The target was a WXG100 family type VII secretion target from Actinoalloteichus.

Target sequence: MRPVFSYADGEGEMSQQTRLTPAELRATAGRHDSEADSLNRERQRVQGEVSALVSGNSGALINTLKRVHEQWDGEFARIEQKLREMAEQVRNSANKLESTDETSGQDLMNVGNQGNPYAGML

Starting minibinder: MRLTDWFREMFKEMIELLKKAKNSPNSKDYKKLLKEYIRLFERFFKSLHEFYGDPDAFFFIII

Modelled complex:
């Protein structure tokens, strides 16, 4: 029950966080979003190569390639979502550190998610 | 190595194999390269499961 590992991960990270400024936290969040954008750009490039390869071709191997690529797209979407969520959480930490506004901006943050009315229509 | 660097290296290998398969001079080399492409996914899933078993765990440890 005295898990040595539980304090090593959480406490170590929290102790060192006193050295990060809101600007550095926002830079870290921006880096996560930029990495997600870069990975999506590479994903689109791979999609272009796959589309060129499979057009005019058929067969069991091509069908298998399509199926594993669809499965991989699902896993990539989970990873991208995690990167976006982490960036948002880091920004929230920066906002709290920079300002102790007693009226939390949580509702305003949810409005930001509403700003993409076409997310479900793609 | 960061998780995103690992994904970036995976994308590079994927693109290289797809381009080689597109330019293959015969059916044998074409099929071999497509099988190697499919094996990239097997390697990816194996590494993910071996390391943490859950992609969410990667982000808590690797960042």
């Amino acid at each position: 029950m005295r898990p040595v590992f539980s304090y090593a991960d959480g406490e170590g990270e929290m102790s060192q966080q006193t050295r990060l400024t809101p600007a550095e936290l926002r830079a870290t969040a921006g880096r996560h979003d930029s990495e997600a954008d870069s990975l999506n750009r590479e994903r689109q490039r791979v999609q272009g190569e796959v589309s060129a390869l499979v057009s005019g071709n058929s067969g069991a191997l091509i069908n298998t390639l399509k199926r594993v690529h669809e499965q991989w797209d699902g896993e990539f979407a989970r990873i991208e979502q995690k990167l976006r969520e982490m960036a948002e959480q880091v920004r929230n930490s920066a906002n709290k550190l920079e300002s102790t506004d007693e009226t939390s901006g949580q509702d305003l943050m949810n409005v930001g998610n509403q700003g993409n009315p076409y997310a479900g229509m793609l | 190595m960061r998780l995103t660097d690992w994904f970036r290296e995976m994308f590079k290998e994927m693109i290289e194999l797809l381009k080689k398969a597109k330019n293959s001079p015969n059916s044998k080399d074409y099929k071999k390269l497509l099988k190697e492409y499919i094996r990239l996914f097997e390697r990816f899933f194996k590494s993910l499961h071996e390391f943490y078993g859950d992609p969410d765990a990667f982000f808590f440890i690797i960042i």

All the structures and binding effects described here came from computer prediction, and none from a laboratory measurement.

## Candidate 1: R8E

Carrying R8E, the binder was predicted to interact with the target more weakly than the starting design did. Arg8, on the binder's first helix, had formed a salt bridge with target Glu35. Glutamate reversed the charge and probably turned attraction into repulsion, though no reliable pose emerged to show it. The starting sequence remained the working design.

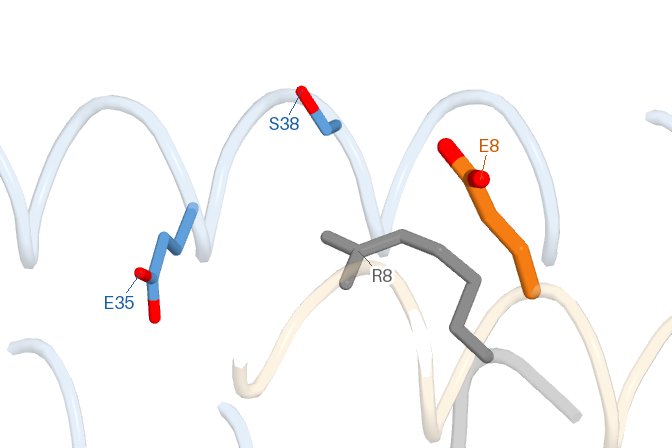
R8E near target Glu35 and Ser38, with the old side chain in gray, the new one in orange and the target's residues in blue. Each close-up shows one of several predicted models, with close polar atoms joined by dashes; only those that persist from model to model count as bonds in the text.

## Candidate 2: A21I

Once A21I was introduced, the predicted interaction strengthened. Ala21, on the first helix, had only grazed target Leu53, whereas isoleucine packed against it. The larger side chain plausibly buried hydrophobic surface that a methyl group could hardly reach. Binder Tyr30 gave up its own contact with Leu53, while Met10 picked up target Trp72. This became the working design.

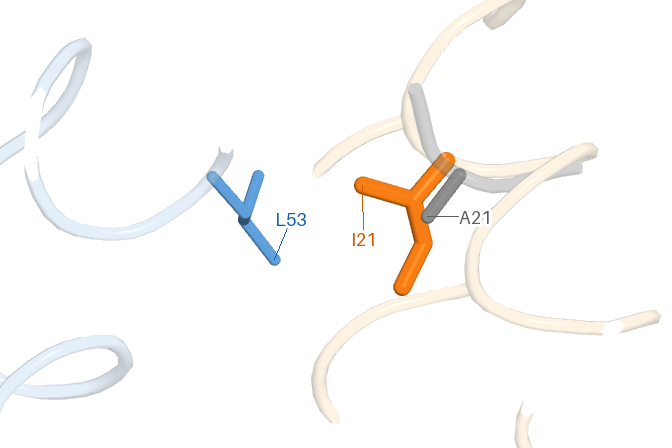
A21I beside target Leu53.

## Candidate 3: M14I

M14I was flagged for a possible large loss of affinity in the prediction. Met14, on the first helix, had rested against target Val46 and Trp72, and the mutant could not be placed with confidence. Isoleucine is also hydrophobic, but the site may have needed methionine's longer, flexible, unbranched chain. Met14 stayed.

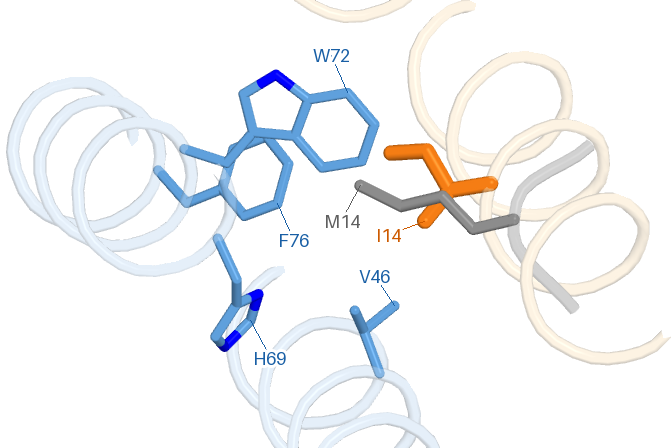
M14I among target Val46, His69, Trp72 and Phe76.

## Candidate 4: L34P

In terms of predicted binding, L34P was a long step backward from the working design. Leu34, on the second helix, had packed against target Leu61 and Ile62. Proline offers less hydrophobic surface and lacks the backbone hydrogen that a helix needs, so it probably damaged both contact and fold. No dependable pose was found, and the mutation was dropped.

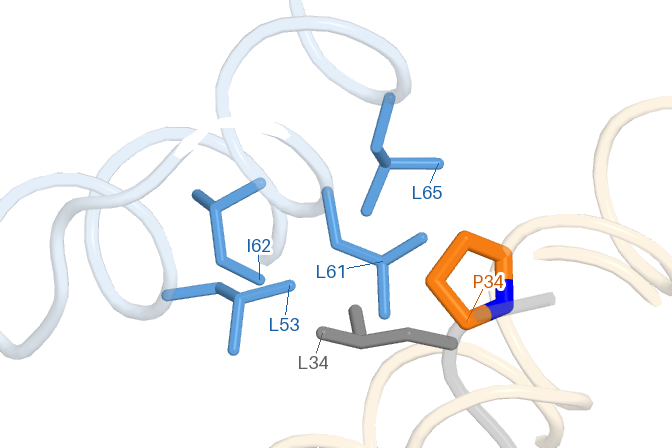
L34P with target Leu53, Leu61, Ile62 and Leu65.

## Candidate 5: L34W and F45I

With L34W and F45I, the modelled interaction was far weaker than that of the working design. Leu34 had met target Leu61 and Ile62, and Phe45, further along the second helix, had covered target Gln71, Trp72 and Glu75. Tryptophan may have crowded the first site, or isoleucine underfilled the second. The binding arrangement was uncertain and the effects could not be separated. Neither mutation was kept.

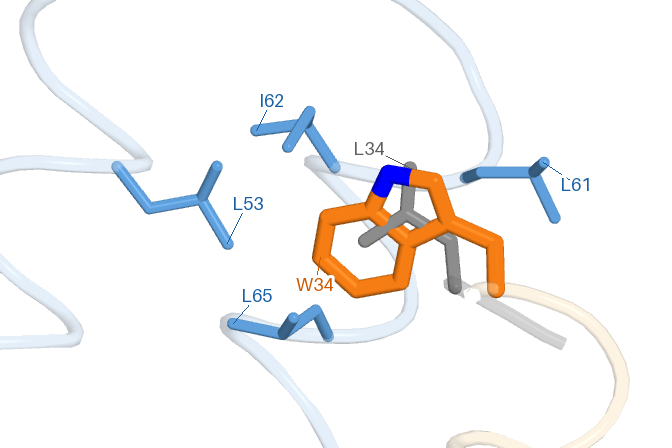
L34W laid onto the earlier design's pose, with target Leu53, Leu61, Ile62 and Leu65.

## Candidate 6: F11Y, M14L and F59L

When F11Y, M14L and F59L went in together, the predicted interaction weakened sharply, leaving no trustworthy pose. Binder Phe11 had sat among target Glu42, Arg43, Val46, Trp72 and Phe76, with Met14 sharing Val46 and Trp72. Phe59, on the third helix, had touched target Lys82. Burying a tyrosine hydroxyl could have been costly, as could branching at position 14, but no single mutation could be blamed. All were discarded.

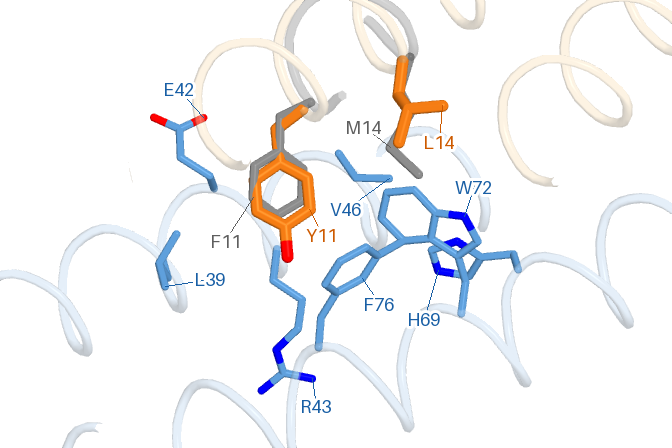
F11Y and M14L with target Leu39, Glu42, Arg43, Val46, His69, Trp72 and Phe76.

## Candidate 7: K35A

The prediction marked K35A as a possible affinity loss. Lys35, on the second helix, had leaned on target Leu61, while alanine made no lasting contact. Lysine's charged tip sits on a hydrocarbon stem, which probably helped cover that leucine. A new contact between binder Phe58 and target Lys82 did not compensate, and Lys35 was retained.

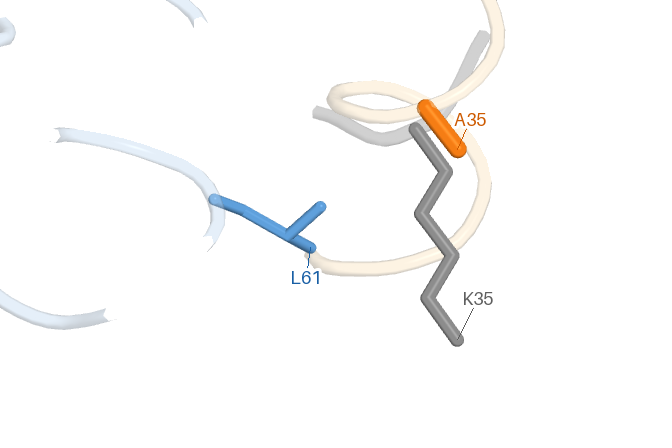
K35A next to target Leu61.

## Candidate 8: Y30F and F45I

For predicted binding, Y30F with F45I was a step backward. On the second helix, Phe30 lost the tyrosine's hydrogen bond to Asn57, in a target loop, but still touched that residue and added target Leu53. Ile45 kept target Gln71 and Trp72 but no longer reached Glu75. Either the missing hydrogen bond or the smaller side chain might have mattered, and the pair was set aside.

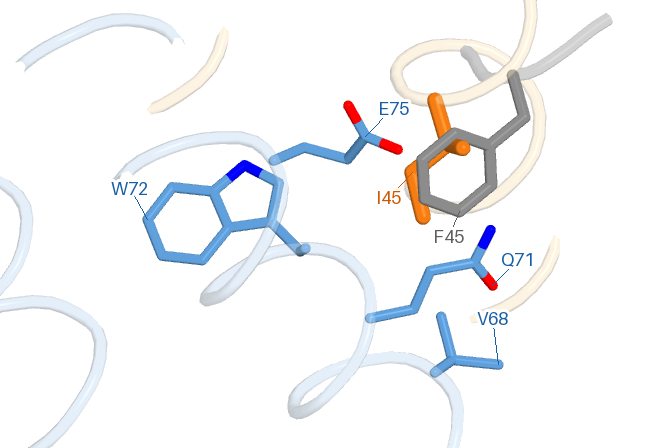
F45I with target Val68, Gln71, Trp72 and Glu75.

## Candidate 9: F60P

Carrying F60P, the binder formed a stronger predicted interaction than the working design. Neither phenylalanine nor proline at this third-helix position touched the target consistently, and binder Phe11 even lost its contact with target Val46. The contacts therefore did not explain the gain, although proline may have reshaped the binder's tail. F60P was carried forward.

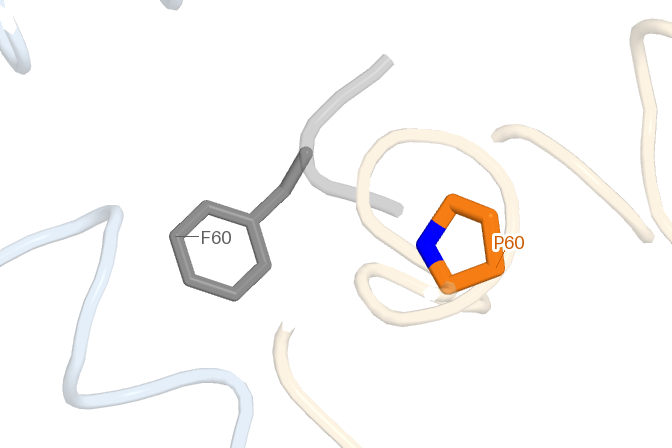
F60P, with the old binder laid onto the new pose and no target residue close enough to draw.

## Candidate 10: R8Q, F58L and F59Y

Once R8Q, F58L and F59Y were introduced, the modelled interaction weakened. Gln8 preserved arginine's hydrogen bond to target Ser38 and its packing on Leu39, but lost the salt bridge to Glu35. On the third helix, Leu58 let go of target Lys82, and Tyr59 lost a marginal contact with target Met86. The missing positive charge echoed R8E, though the other mutations could have contributed. The working design was unchanged.

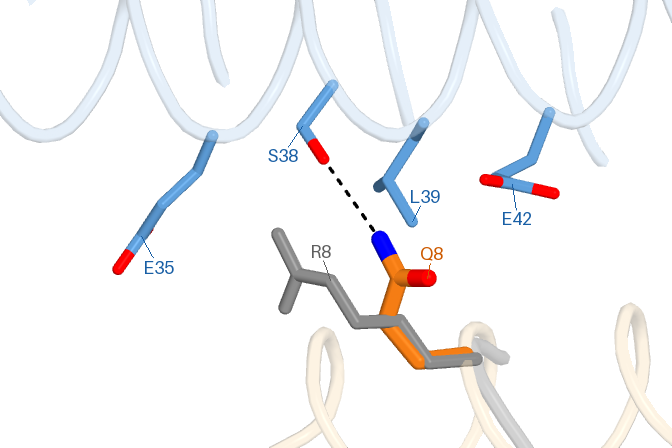
R8Q with target Glu35, Ser38, Leu39 and Glu42.

## Candidate 11: I15L, Y30F and H49K

Together, I15L, Y30F and H49K signalled a possible gain in predicted affinity. Leu15, on the first helix, packed against target Arg45 and Val46, as isoleucine had. Phe30 traded the hydrogen bond to target Asn57 for packing on Asn57 and Leu53. Position 49, on the second helix, had no persistent contact before or after. The pose shifted, and credit could not be assigned, but Y30F was evidently acceptable in this company. All three joined the working design.

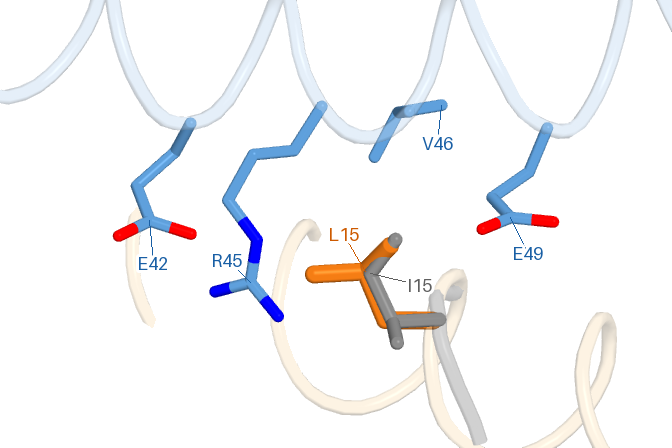
I15L with target Glu42, Arg45, Val46 and Glu49.

## Candidate 12: F7I, E13D and R43M

In predicted binding, the combination of F7I, E13D and R43M fell behind the working design. Phe7, on the first helix, had spanned target Trp72, Glu75, Phe76 and Ile79, whereas isoleucine reached only Leu39. Binder positions 13 and 43 made no regular contact in either form. The pose moved, and binder Met14 and Phe44 both lost target Trp72. Removing the ring was the likeliest cause, though it was not tested alone. None was adopted.

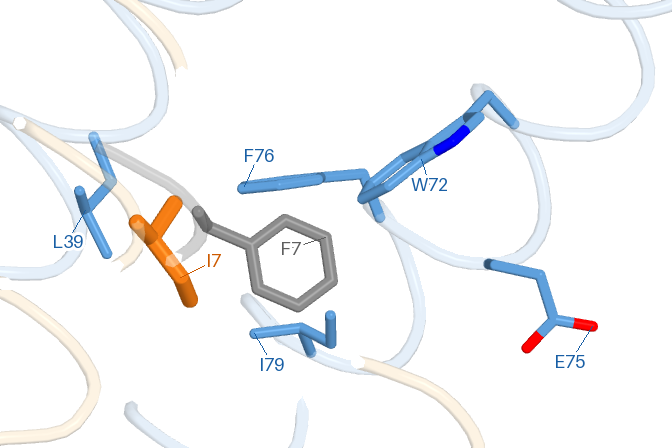
F7I with target Leu39, Trp72, Glu75, Phe76 and Ile79.

## Candidate 13: F59G

With F59G, the predicted interaction roughly matched that of the working design. Binder Phe59 had packed against target Ile79, Lys82 and Met86, and glycine merely brushed Lys82. However, binder Phe58 took over Ile79, and Arg2 formed a salt bridge with target Glu35, which may have offset the loss. With no clear gain, the working design kept Phe59.

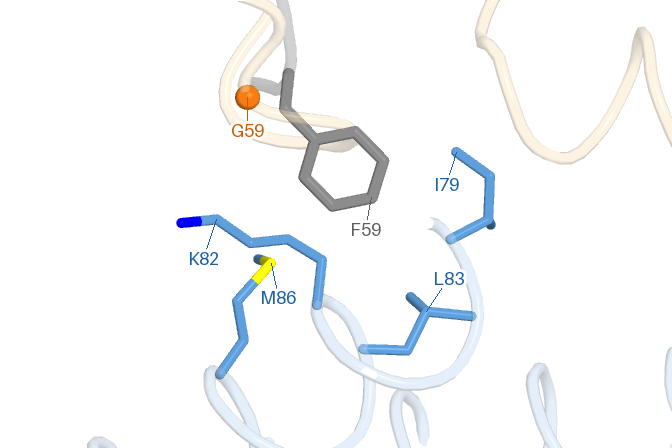
F59G with target Ile79, Lys82, Leu83 and Met86.

## Candidate 14: L15D

After L15D was introduced, the computed interaction weakened greatly. Binder Leu15 had packed against target Arg45 and Val46. Aspartate made a salt bridge with Arg45, but gave up that packing and brought a negative charge close to target Glu49. The ion pair apparently could not repay the repulsion and the lost hydrophobic cover that both leucine and isoleucine had supplied. Leu15 stayed.

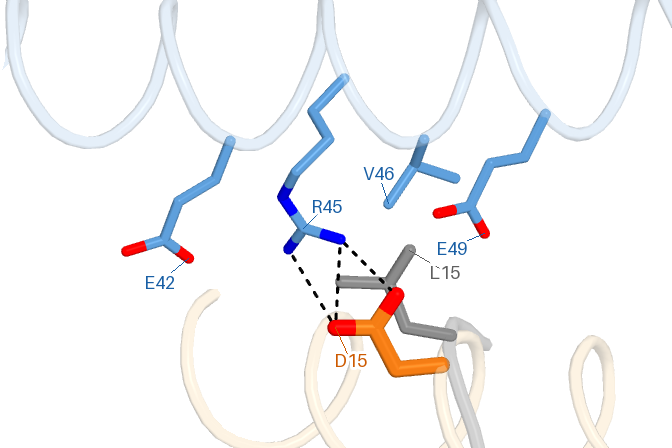
L15D with target Glu42, Arg45, Val46 and Glu49.

## Candidate 15: F45D

F45D was flagged in the prediction for a possible severe drop in affinity. Binder Phe45 had lain against target Gln71 and Trp72. Aspartate lost both contacts and sat near the like-charged target Glu75, and the pose shifted. Lost aromatic packing and charge repulsion probably acted together. The mutation was rejected.

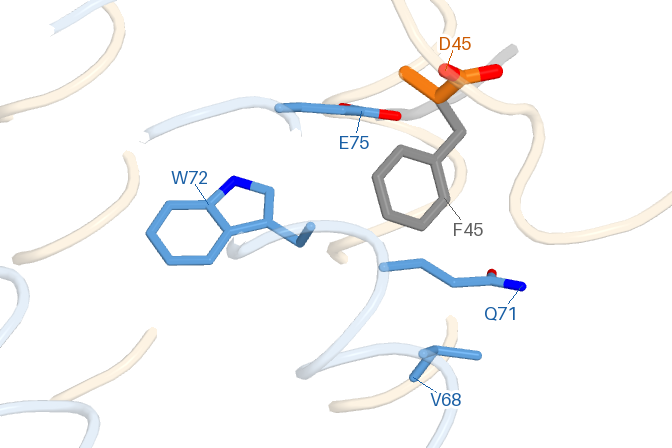
F45D with target Val68, Gln71, Trp72 and Glu75.

## Candidate 16: T4I and F41Q

In terms of predicted binding, T4I with F41Q improved on the working design. On the first helix, Ile4 kept threonine's packing on target Glu35 and Leu39, but lost the hydrogen bond to Glu35 and the contact with Leu83. On the second, Gln41 held target Val68 and Trp72 while releasing His69.

The gain may have come from a shifted pose, in which binder Phe7, Met10 and Phe11 gained target Leu39, Phe76 and Val46 respectively, and binder Asp5 no longer sat near the like-charged Glu35. Neither mutation was tested alone, and both were kept.

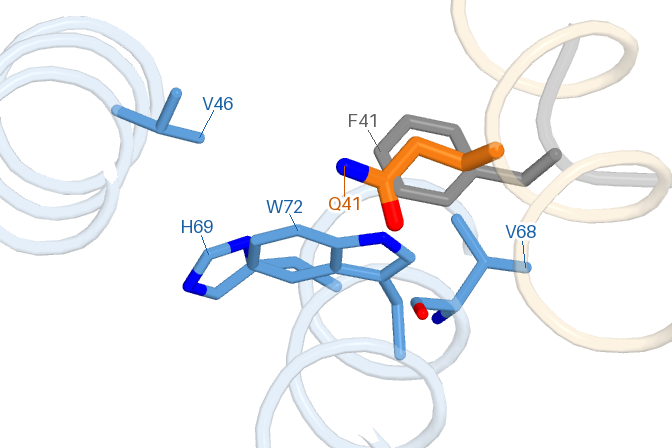
F41Q with target Val46, Val68, His69 and Trp72.

## What the predictions favored

The best design carried T4I, I15L, A21I, Y30F, F41Q, H49K and F60P. It was predicted to bind far better than the start, with a confidently modelled interface.

Final sequence: MRLIDWFREMFKEMLELLKKIKNSPNSKDFKKLLKEYIRLQERFFKSLKEFYGDPDAFFPIII

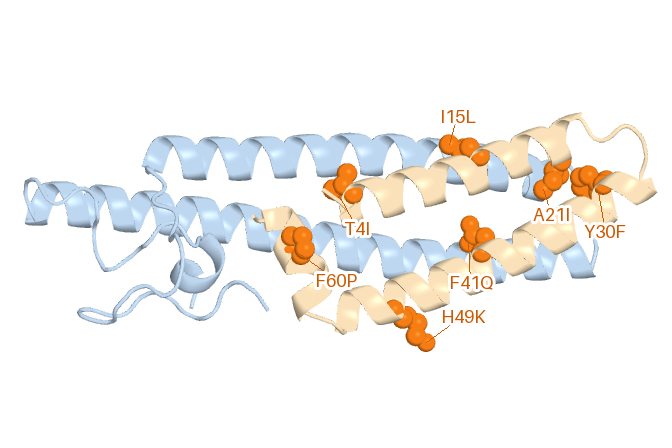
The whole final complex, with the target in pale blue, the binder in pale orange and the side chains that differ from the start as orange spheres.

The predictions favored broad hydrophobic coverage of the target's helices. On the binder's first helix, that meant aromatic rings at 7 and 11 and methionine at 14, together covering target Leu39, Val46, Trp72, Phe76 and Ile79. It also meant aliphatic side chains at 15 and 18 over Val46, and isoleucine at 21 against Leu53. Arginine at 8 was preferred near target Glu35, although that salt bridge was not among the final contacts.

On the second helix, Leu34, Ile38 and the stem of Lys35 covered the patch around target Leu61. Phenylalanine was favored at 45 beside target Trp72, while 41 accepted glutamine. Binder Leu48, Tyr52 and Phe58 extended the interface over target Ile79, whereas the ring at 59 appeared dispensable.

The predictions argued against proline at 34, isoleucine at 14 and trimming side chains that covered hydrophobic target surface, unless a neighbor could take over. They also disfavored acidic residues at binder positions 8, 15 and 45, near target Glu35, Glu49 and Glu75, even where a new salt bridge was on offer.